The target is a bacterial DUF1080 domain-containing protein.

Target sequence: MNSFIGTWQDQGNAKITITGSQNFLTVTYNNGRGPFQGFEIDLTSPVINVNFTDDAPFVGVLGINNGKTQIFWINATVWTKI

Starting minibinder sequence: HKTPAQITLEELISVHEILGEGVAYTRRLGRSGDGTRATAREAANPLAKVYDSVAAEIEREKAAQ

Computed backbone of the complex, before any changes:
Amino acid sequence: MNSFIGTWQDQGNAKITITGSQNFLTVTYNNGRGPFQGFEIDLTSPVINVNFTDDAPFVGVLGINNGKTQIFWINATVWTKI
Amino acid sequence: HKTPAQITLEELISVHEILGEGVAYTRRLGRSGDGTRATAREAANPLAKVYDSVAAEIEREKAAQ
């Protein structure tokens, strides 16, 4: 299973669920925003690309910060795995 | 079971360029000194690490063609 699947929280109080199979992902906010289609690039350092159709496509990367699993997005947004 | 990404070489190069722009943006925002985007400092190095990893993947894909 890929590392992006699960439940995430952004810097606010939004909760985001990423589901999918293989490298095709679906991103859904618990506030009704979404669903959005995404793709995982299965490299040594996993990369996610999500088409936020209400905004713009963004690329994010997986990392560890202070013992937390996080997604670091190119717009300086950070999601933390719950 | 994970499979290799269904991304073309062209798309991989595009992702690499986008990551590079993200590295530049997050580093610039982190140096501003006004302290408005603390997460920009946190994001810059993970983005840069993956930027380099994607560059290596692009070179591997080119060599395979």

All structures and binding effects described here are computed rather than measured, and only experiments could confirm them.

Predicted affinity for the target improves after the binder substitution I18R. In helix 1, I18 lies against target V59 and I74. Arginine keeps both contacts and adds a hydrogen bond to the backbone of target P57. Its long, partly nonpolar side chain may fit this surface better, although the hydrogen bond need not be the cause. I18R enters the working design, the best so far, on which each new variant is built.

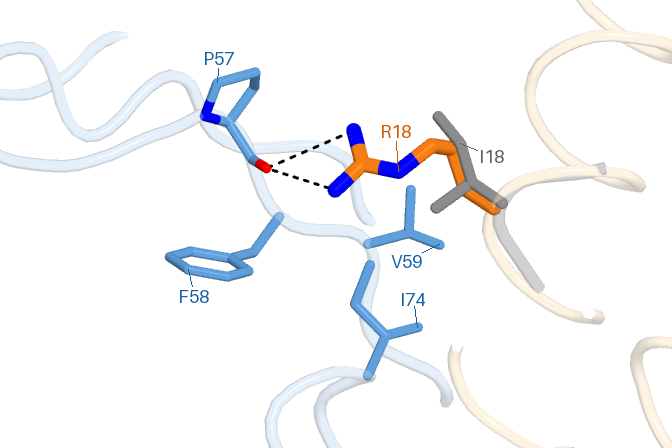
Binder substitution I18R, with the old side chain in gray, the new one in orange, and target P57, F58, V59 and I74 in blue. Each close-up shows one of several predicted models, with close polar atoms joined by dashes; the text follows the consensus of the predictions, so the two can differ.

Predicted affinity for the I7Y variant stays about the same. In helix 1, I7 only grazes target I41, whereas the larger tyrosine rests against it. Elsewhere, binder T39 loses its packing with target Q11, which may offset the added contact. I7 is retained.

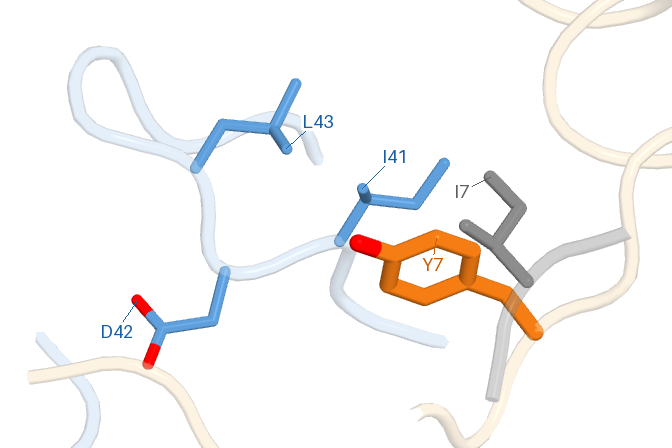
Binder substitution I7Y beside target I41, D42 and L43.

Placed in the working design, E11F appears favorable to predicted binding. E11, in helix 1, has no consistent partner, while phenylalanine meets target strand residues F39, I41 and N49. Binder T8 gains contact with target I41, and binder L12 and V15 lose theirs with target L43 and I41, respectively. The benefit plausibly comes from replacing an unengaged acidic side chain with one that covers part of this largely nonpolar patch. E11F is carried forward.

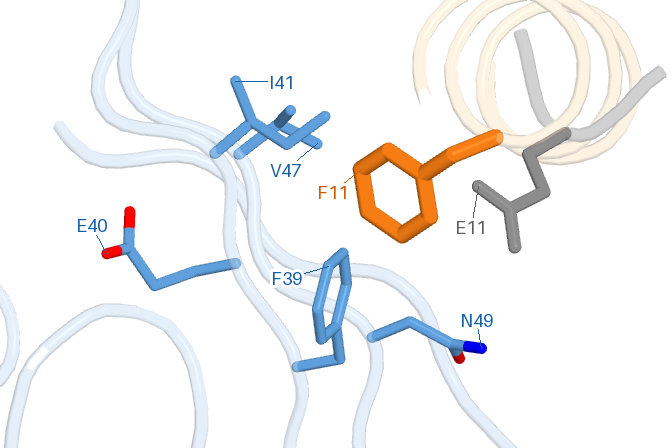
Binder substitution E11F with target F39, E40, I41, V47 and N49.

Modelled affinity is greatly reduced after R18K and E57M together. Lysine at binder position 18 keeps target V59 but loses I74 and the hydrogen bond to P57. In helix 2, M57 contacts target L43 as E57 does. Binder T8 and V15 also lose contact with target I41 and V59, respectively, and binder S53 loses a hydrogen bond to target S45. The drop cannot be assigned to either substitution alone, and neither is kept.

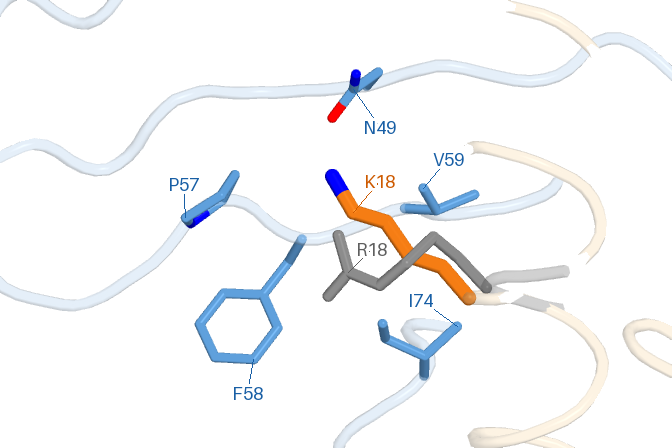
Binder substitution R18K with target N49, P57, F58, V59 and I74.

Predicted affinity for the V50A variant is essentially level with that of the working design. V50, in helix 2, contacts target S45 and V61, and the smaller alanine reaches only V61. Binder L12 and V15 engage target I41 in place of binder T8, while binder T39 loses packing with target Q11 and binder S53 its hydrogen bond to target S45. These shifts may roughly cancel, and the variant is not adopted.

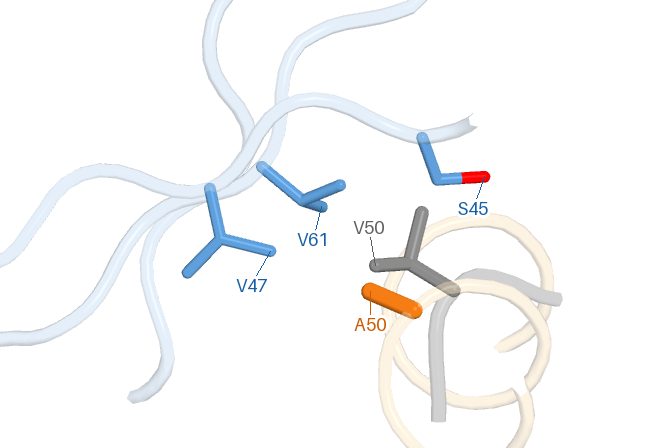
Binder substitution V50A near target S45, V47 and V61.

The pair G35L and V50A seems to favor binding in the model. G35, in a binder loop, has no stable target contact, and leucine only brushes target A76. A50 again keeps target V61 alone, and binder L12 and V15 again replace T8 against target I41. Binder Y25 gains target A76, while binder T39 loses its hydrogen bond to that residue and its packing with target Q11. Since V50A alone is neutral, the gain points to G35L, by itself or in combination, though its faint contact does not explain why. Both substitutions join the working design.

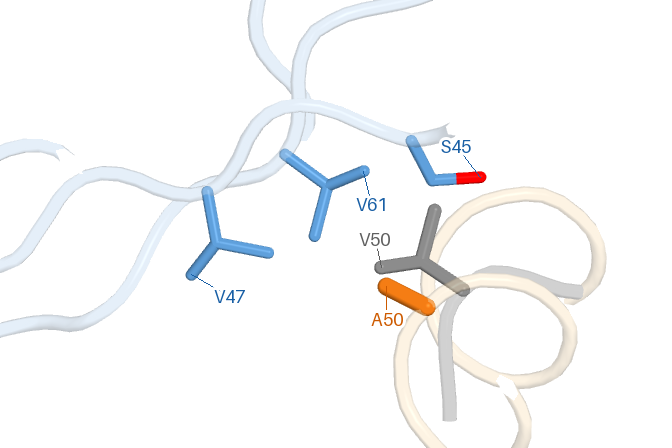
Binder substitution V50A, made alongside G35L, with target S45, V47 and V61.

Computed affinity for the target is sharply reduced after L47Y. From helix 2, L47 nestles among target V61, F72, W73 and I74. The tyrosine variant cannot be placed reliably on the target, so its contacts are unknown. A likely reading is that this hydrophobic site accommodates leucine but not a larger, rigid ring with a polar hydroxyl. L47 stays.

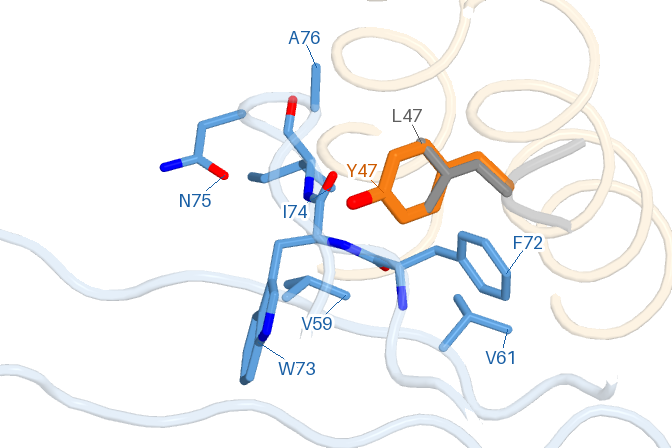
The L47Y variant overlaid on the working design's pose, with target residues including V61, F72, W73 and I74.

Predicted affinity for the G22Y variant falls steeply. G22, in helix 1, lies just within reach of target I74, and with tyrosine there the model finds no dependable binding arrangement. Glycine has no side chain and may let the helix approach the target more closely than a bulky ring allows. The working design keeps G22.

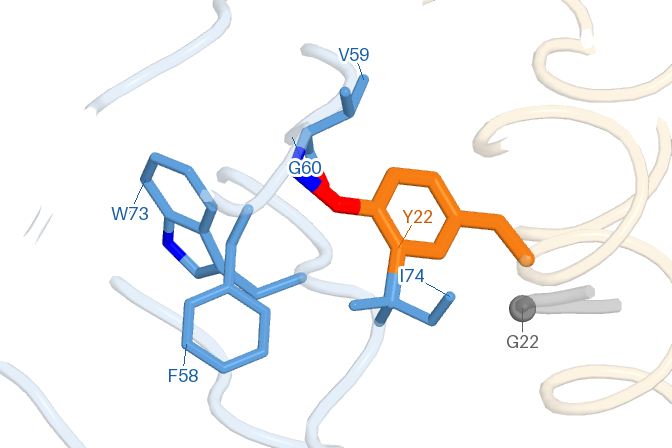
Binder substitution G22Y with target F58, V59, G60, W73 and I74.

Together, P46L and K49S appear inconsequential for predicted binding. In helix 2, P46 contacts target F72, and leucine extends this to V61 and G63. Binder position 49 only skims target S45 with either side chain. Binder A43 gains target F72, but binder L47 loses target F72 and W73, and binder T26 loses target A76. Packing seems to be redistributed without net benefit, and neither substitution is kept.

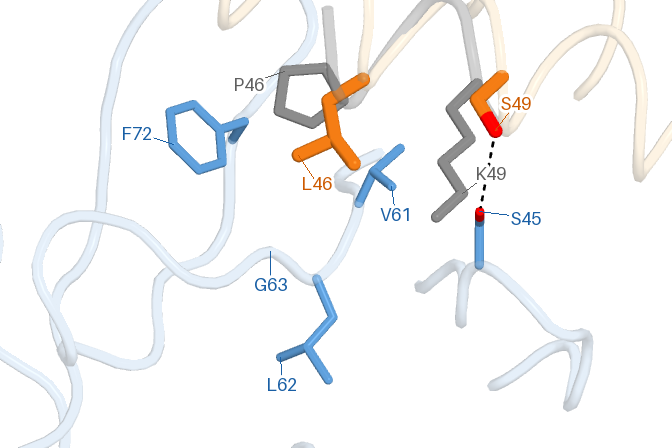
Binder substitutions P46L and K49S with target S45, V61, L62, G63 and F72.

Expected affinity for the target improves after T8Y and A43R. In helix 1, T8 has no steady contact in the working design, and tyrosine makes only a glancing one with target I41. In helix 2, A43 scarcely reaches target F72, whereas arginine lies along F72 and V78 and hydrogen bonds to the backbone of target A76. These contacts suggest that A43R contributes more, but no variant isolates it. Both are carried forward.

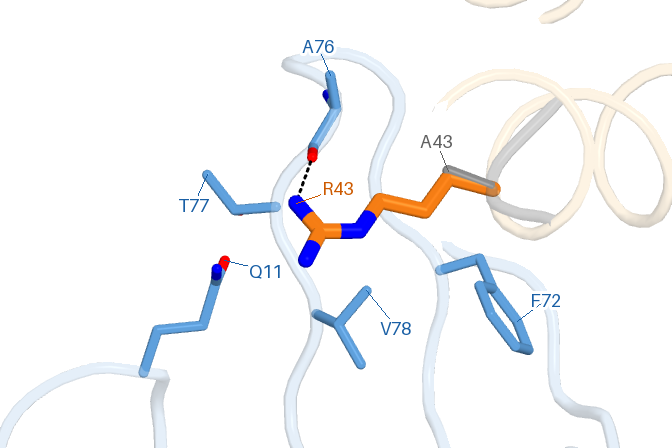
Binder substitution A43R with target Q11, F72, A76, T77 and V78.

Predicted affinity for the variant combining R18M and R60M hardly changes. Binder M18 keeps target V59 but gives up I74 and the hydrogen bond to the P57 backbone. In helix 2, R60 has a marginal contact with target L43 that methionine does not maintain. Unless the substitutions compensate for each other, these contacts seem dispensable. Both arginines remain in the working design.

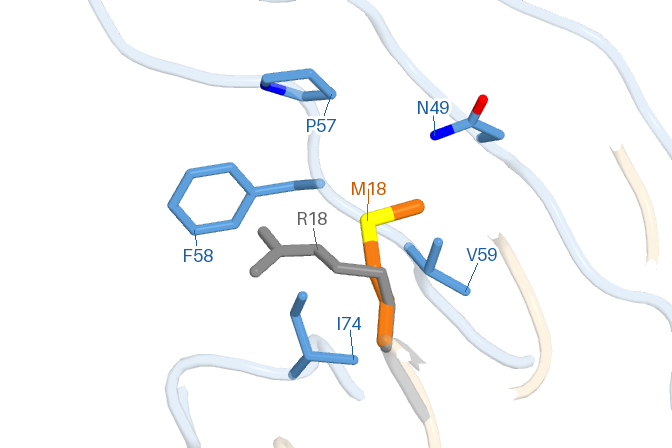
Binder substitution R18M, made alongside R60M, with target N49, P57, F58, V59 and I74.

When placed in the working design, R18M with K49R seems to make little difference to modelled binding. Here binder M18 contacts both target V59 and I74, losing only the hydrogen bond, so methionine may stand in for the nonpolar stem of arginine. Binder position 49 stays at the fringe of the interface, lightly touching target S45 with either basic residue. The pair is not adopted.

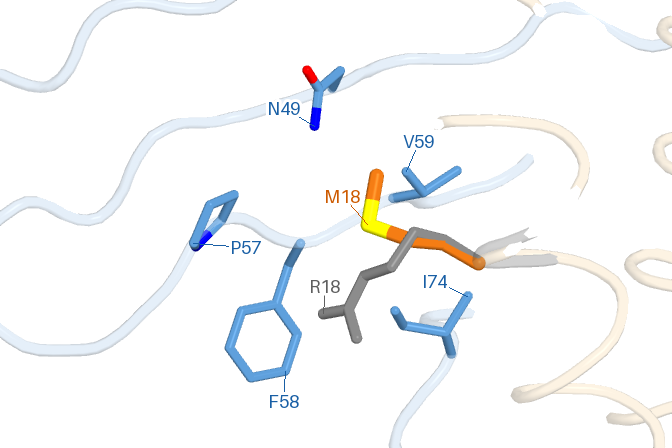
Binder substitution R18M, made alongside K49R, with target N49, P57, F58, V59 and I74.

Computed affinity is about unchanged after F11R. Arginine keeps the contact with target F39, loses those with I41 and N49, and forms a hydrogen bond to target N23. Binder V15 picks up target F39 and V47. The new interactions may make up for the lost ring, which suggests that binder position 11 need not be aromatic. F11 is retained.

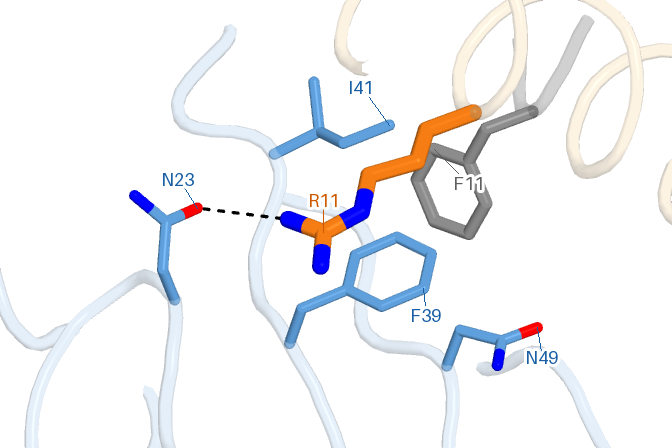
Binder substitution F11R with target N23, F39, I41 and N49.

Predicted affinity for the R43H variant holds roughly steady. Histidine keeps target F72, trades packing against V78 for A76 and T77, and hydrogen bonds to the target backbone at W73 instead of A76. Binder T26 and L47 lose contact with target A76 and W73, respectively. Both arginine and histidine combine contact with target F72 and a backbone hydrogen bond, which may explain their similar standing. R43 stays.

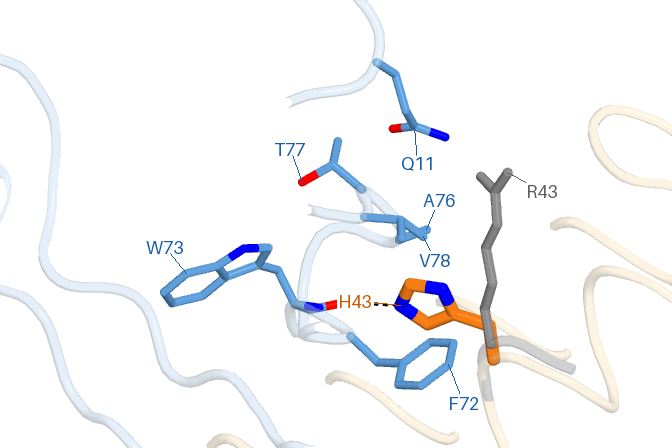
Binder substitution R43H with target Q11, F72, W73, A76, T77 and V78.

On its own, R18M appears neutral for predicted binding. Methionine preserves the contacts with target V59 and I74 but cannot donate arginine's hydrogen bond to the target P57 backbone. That bond therefore seems to add little in this background, and the advantage of arginine over the original isoleucine may lie more in reach or shape. The working design keeps R18.

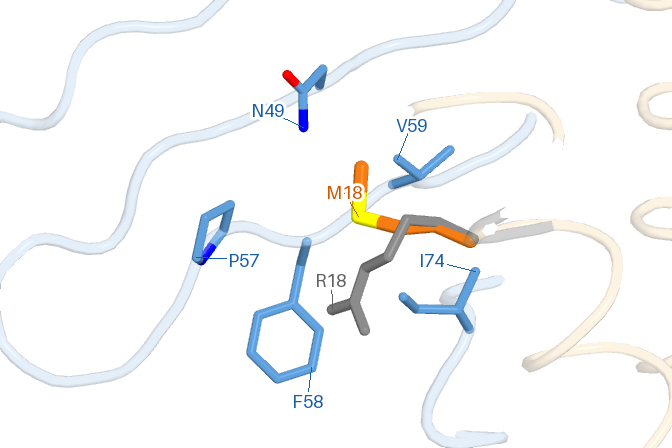
Binder substitution R18M alone, with target N49, P57, F58, V59 and I74.

Modelled affinity for the target is much reduced after V15S and L19V. In helix 1, V15 sits against target I41 and V59, and L19 against target V59. Serine instead contacts target N49 and hydrogen bonds to it, while the shorter V19 only grazes target I41, V47 and V59. Binder L47 also loses target W73. One polar contact probably cannot replace this hydrophobic coverage, although the share of each substitution is unresolved. Both are set aside.

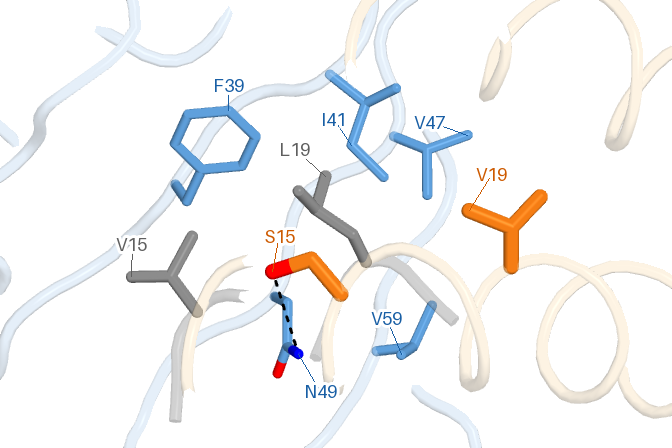
Binder substitutions V15S and L19V, with the earlier binder overlaid on the variant's pose, beside target F39, I41, V47, N49 and V59.

Predicted affinity for the variant carrying G22Y and R60K goes down sharply. Where glycine just reaches target I74, binder Y22 presses against I74 and A76 and hydrogen bonds to the A76 backbone. However, binder Y25 loses target N75 and A76, and binder T26 also loses A76. K60 lacks the faint contact of R60 with target L43, which binder S53 now meets. Since G22Y alone is also strongly unfavorable, tyrosine is the likely cause, perhaps because it displaces the next turn of helix 1. Neither substitution is kept.

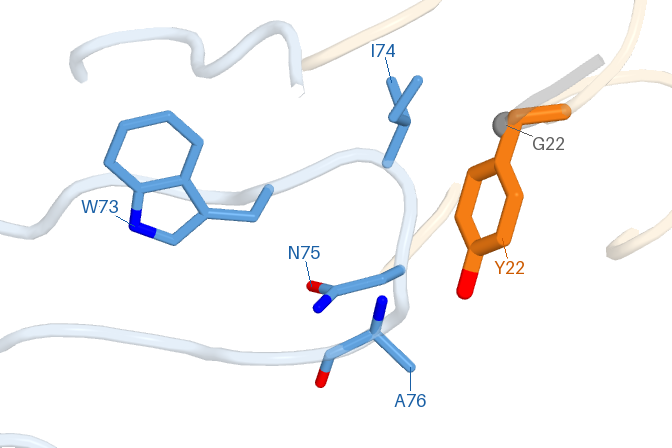
Binder substitution G22Y, made alongside R60K, with target W73, I74, N75 and A76.

In the working design, S53I seems to have little effect on computed binding. S53, in helix 2, lightly touches target L43 and S45, and isoleucine settles more fully against the target loop at L43, T44 and S45. The contacts do not explain why this extra packing brings no gain. S53 is retained.

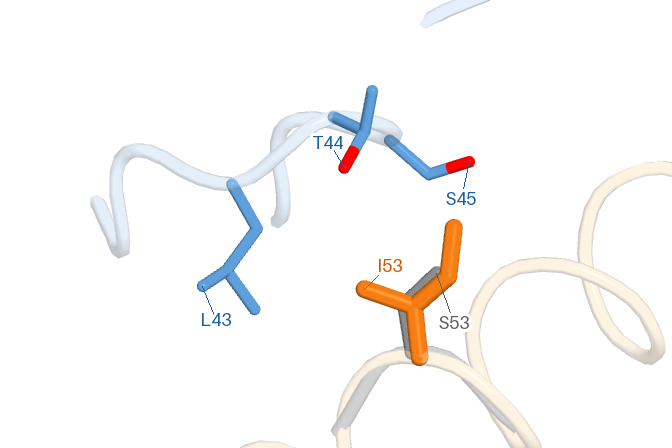
Binder substitution S53I beside target L43, T44 and S45.

Expected affinity remains about the same after F11H and L19M. Histidine keeps the contacts of phenylalanine with target F39 and I41 and now hydrogen bonds to target N49. Methionine keeps target V59 and adds V47. Binder V15 and R18 also engage target N49, the latter by a hydrogen bond, while R18 loses target I74. A ring and a long nonpolar side chain probably preserve enough of the existing coverage. The pair is not adopted.

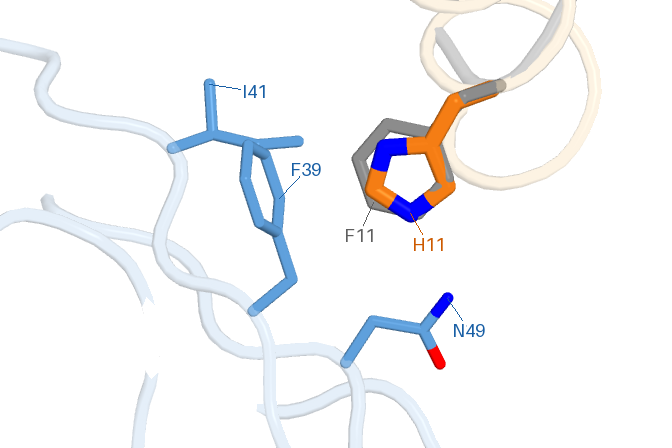
Binder substitution F11H with target F39, I41 and N49.

The best design overall carries T8Y, E11F, I18R, G35L, A43R and V50A. Its predicted binding is far better than that of the starting design, and its interface is modelled with confidence.

Final sequence: HKTPAQIYLEFLISVHERLGEGVAYTRRLGRSGDLTRATARERANPLAKAYDSVAAEIEREKAAQ

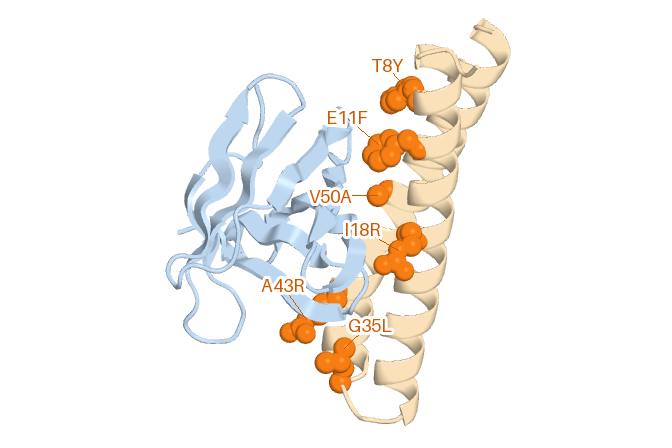
The final complex, with the target in pale blue, the binder in pale orange, and side chains that differ from the start as orange spheres.

For this target, the predictions favor a binder whose two helices cover the hydrophobic strand surface and its adjoining loops. On helix 1, position 11 does better with a side chain that reaches target F39: phenylalanine, arginine or, alongside L19M, histidine. Position 18 suits arginine or methionine lying across target V59 and I74. Nonpolar residues at binder positions 12, 15 and 19 cover target I41 and V59, while binder Y25 and T26 meet the target around N75 and A76.

On helix 2, the predictions favor leucine at position 47, among target V61, F72, W73 and I74. Position 43 suits arginine or histidine, each touching target F72 and hydrogen bonding to the nearby backbone, and alanine suffices at position 50. Leucine at binder loop position 35 is favored alongside that alanine, for unclear reasons. Added packing at binder positions 7, 46 and 53 brings no evident benefit in the variants tested.

The predictions argue against tyrosine at binder positions 22 and 47, against shrinking V15 and L19 together to serine and valine, and against combining R18K with E57M. New hydrogen bonds are best treated as secondary to a close hydrophobic fit.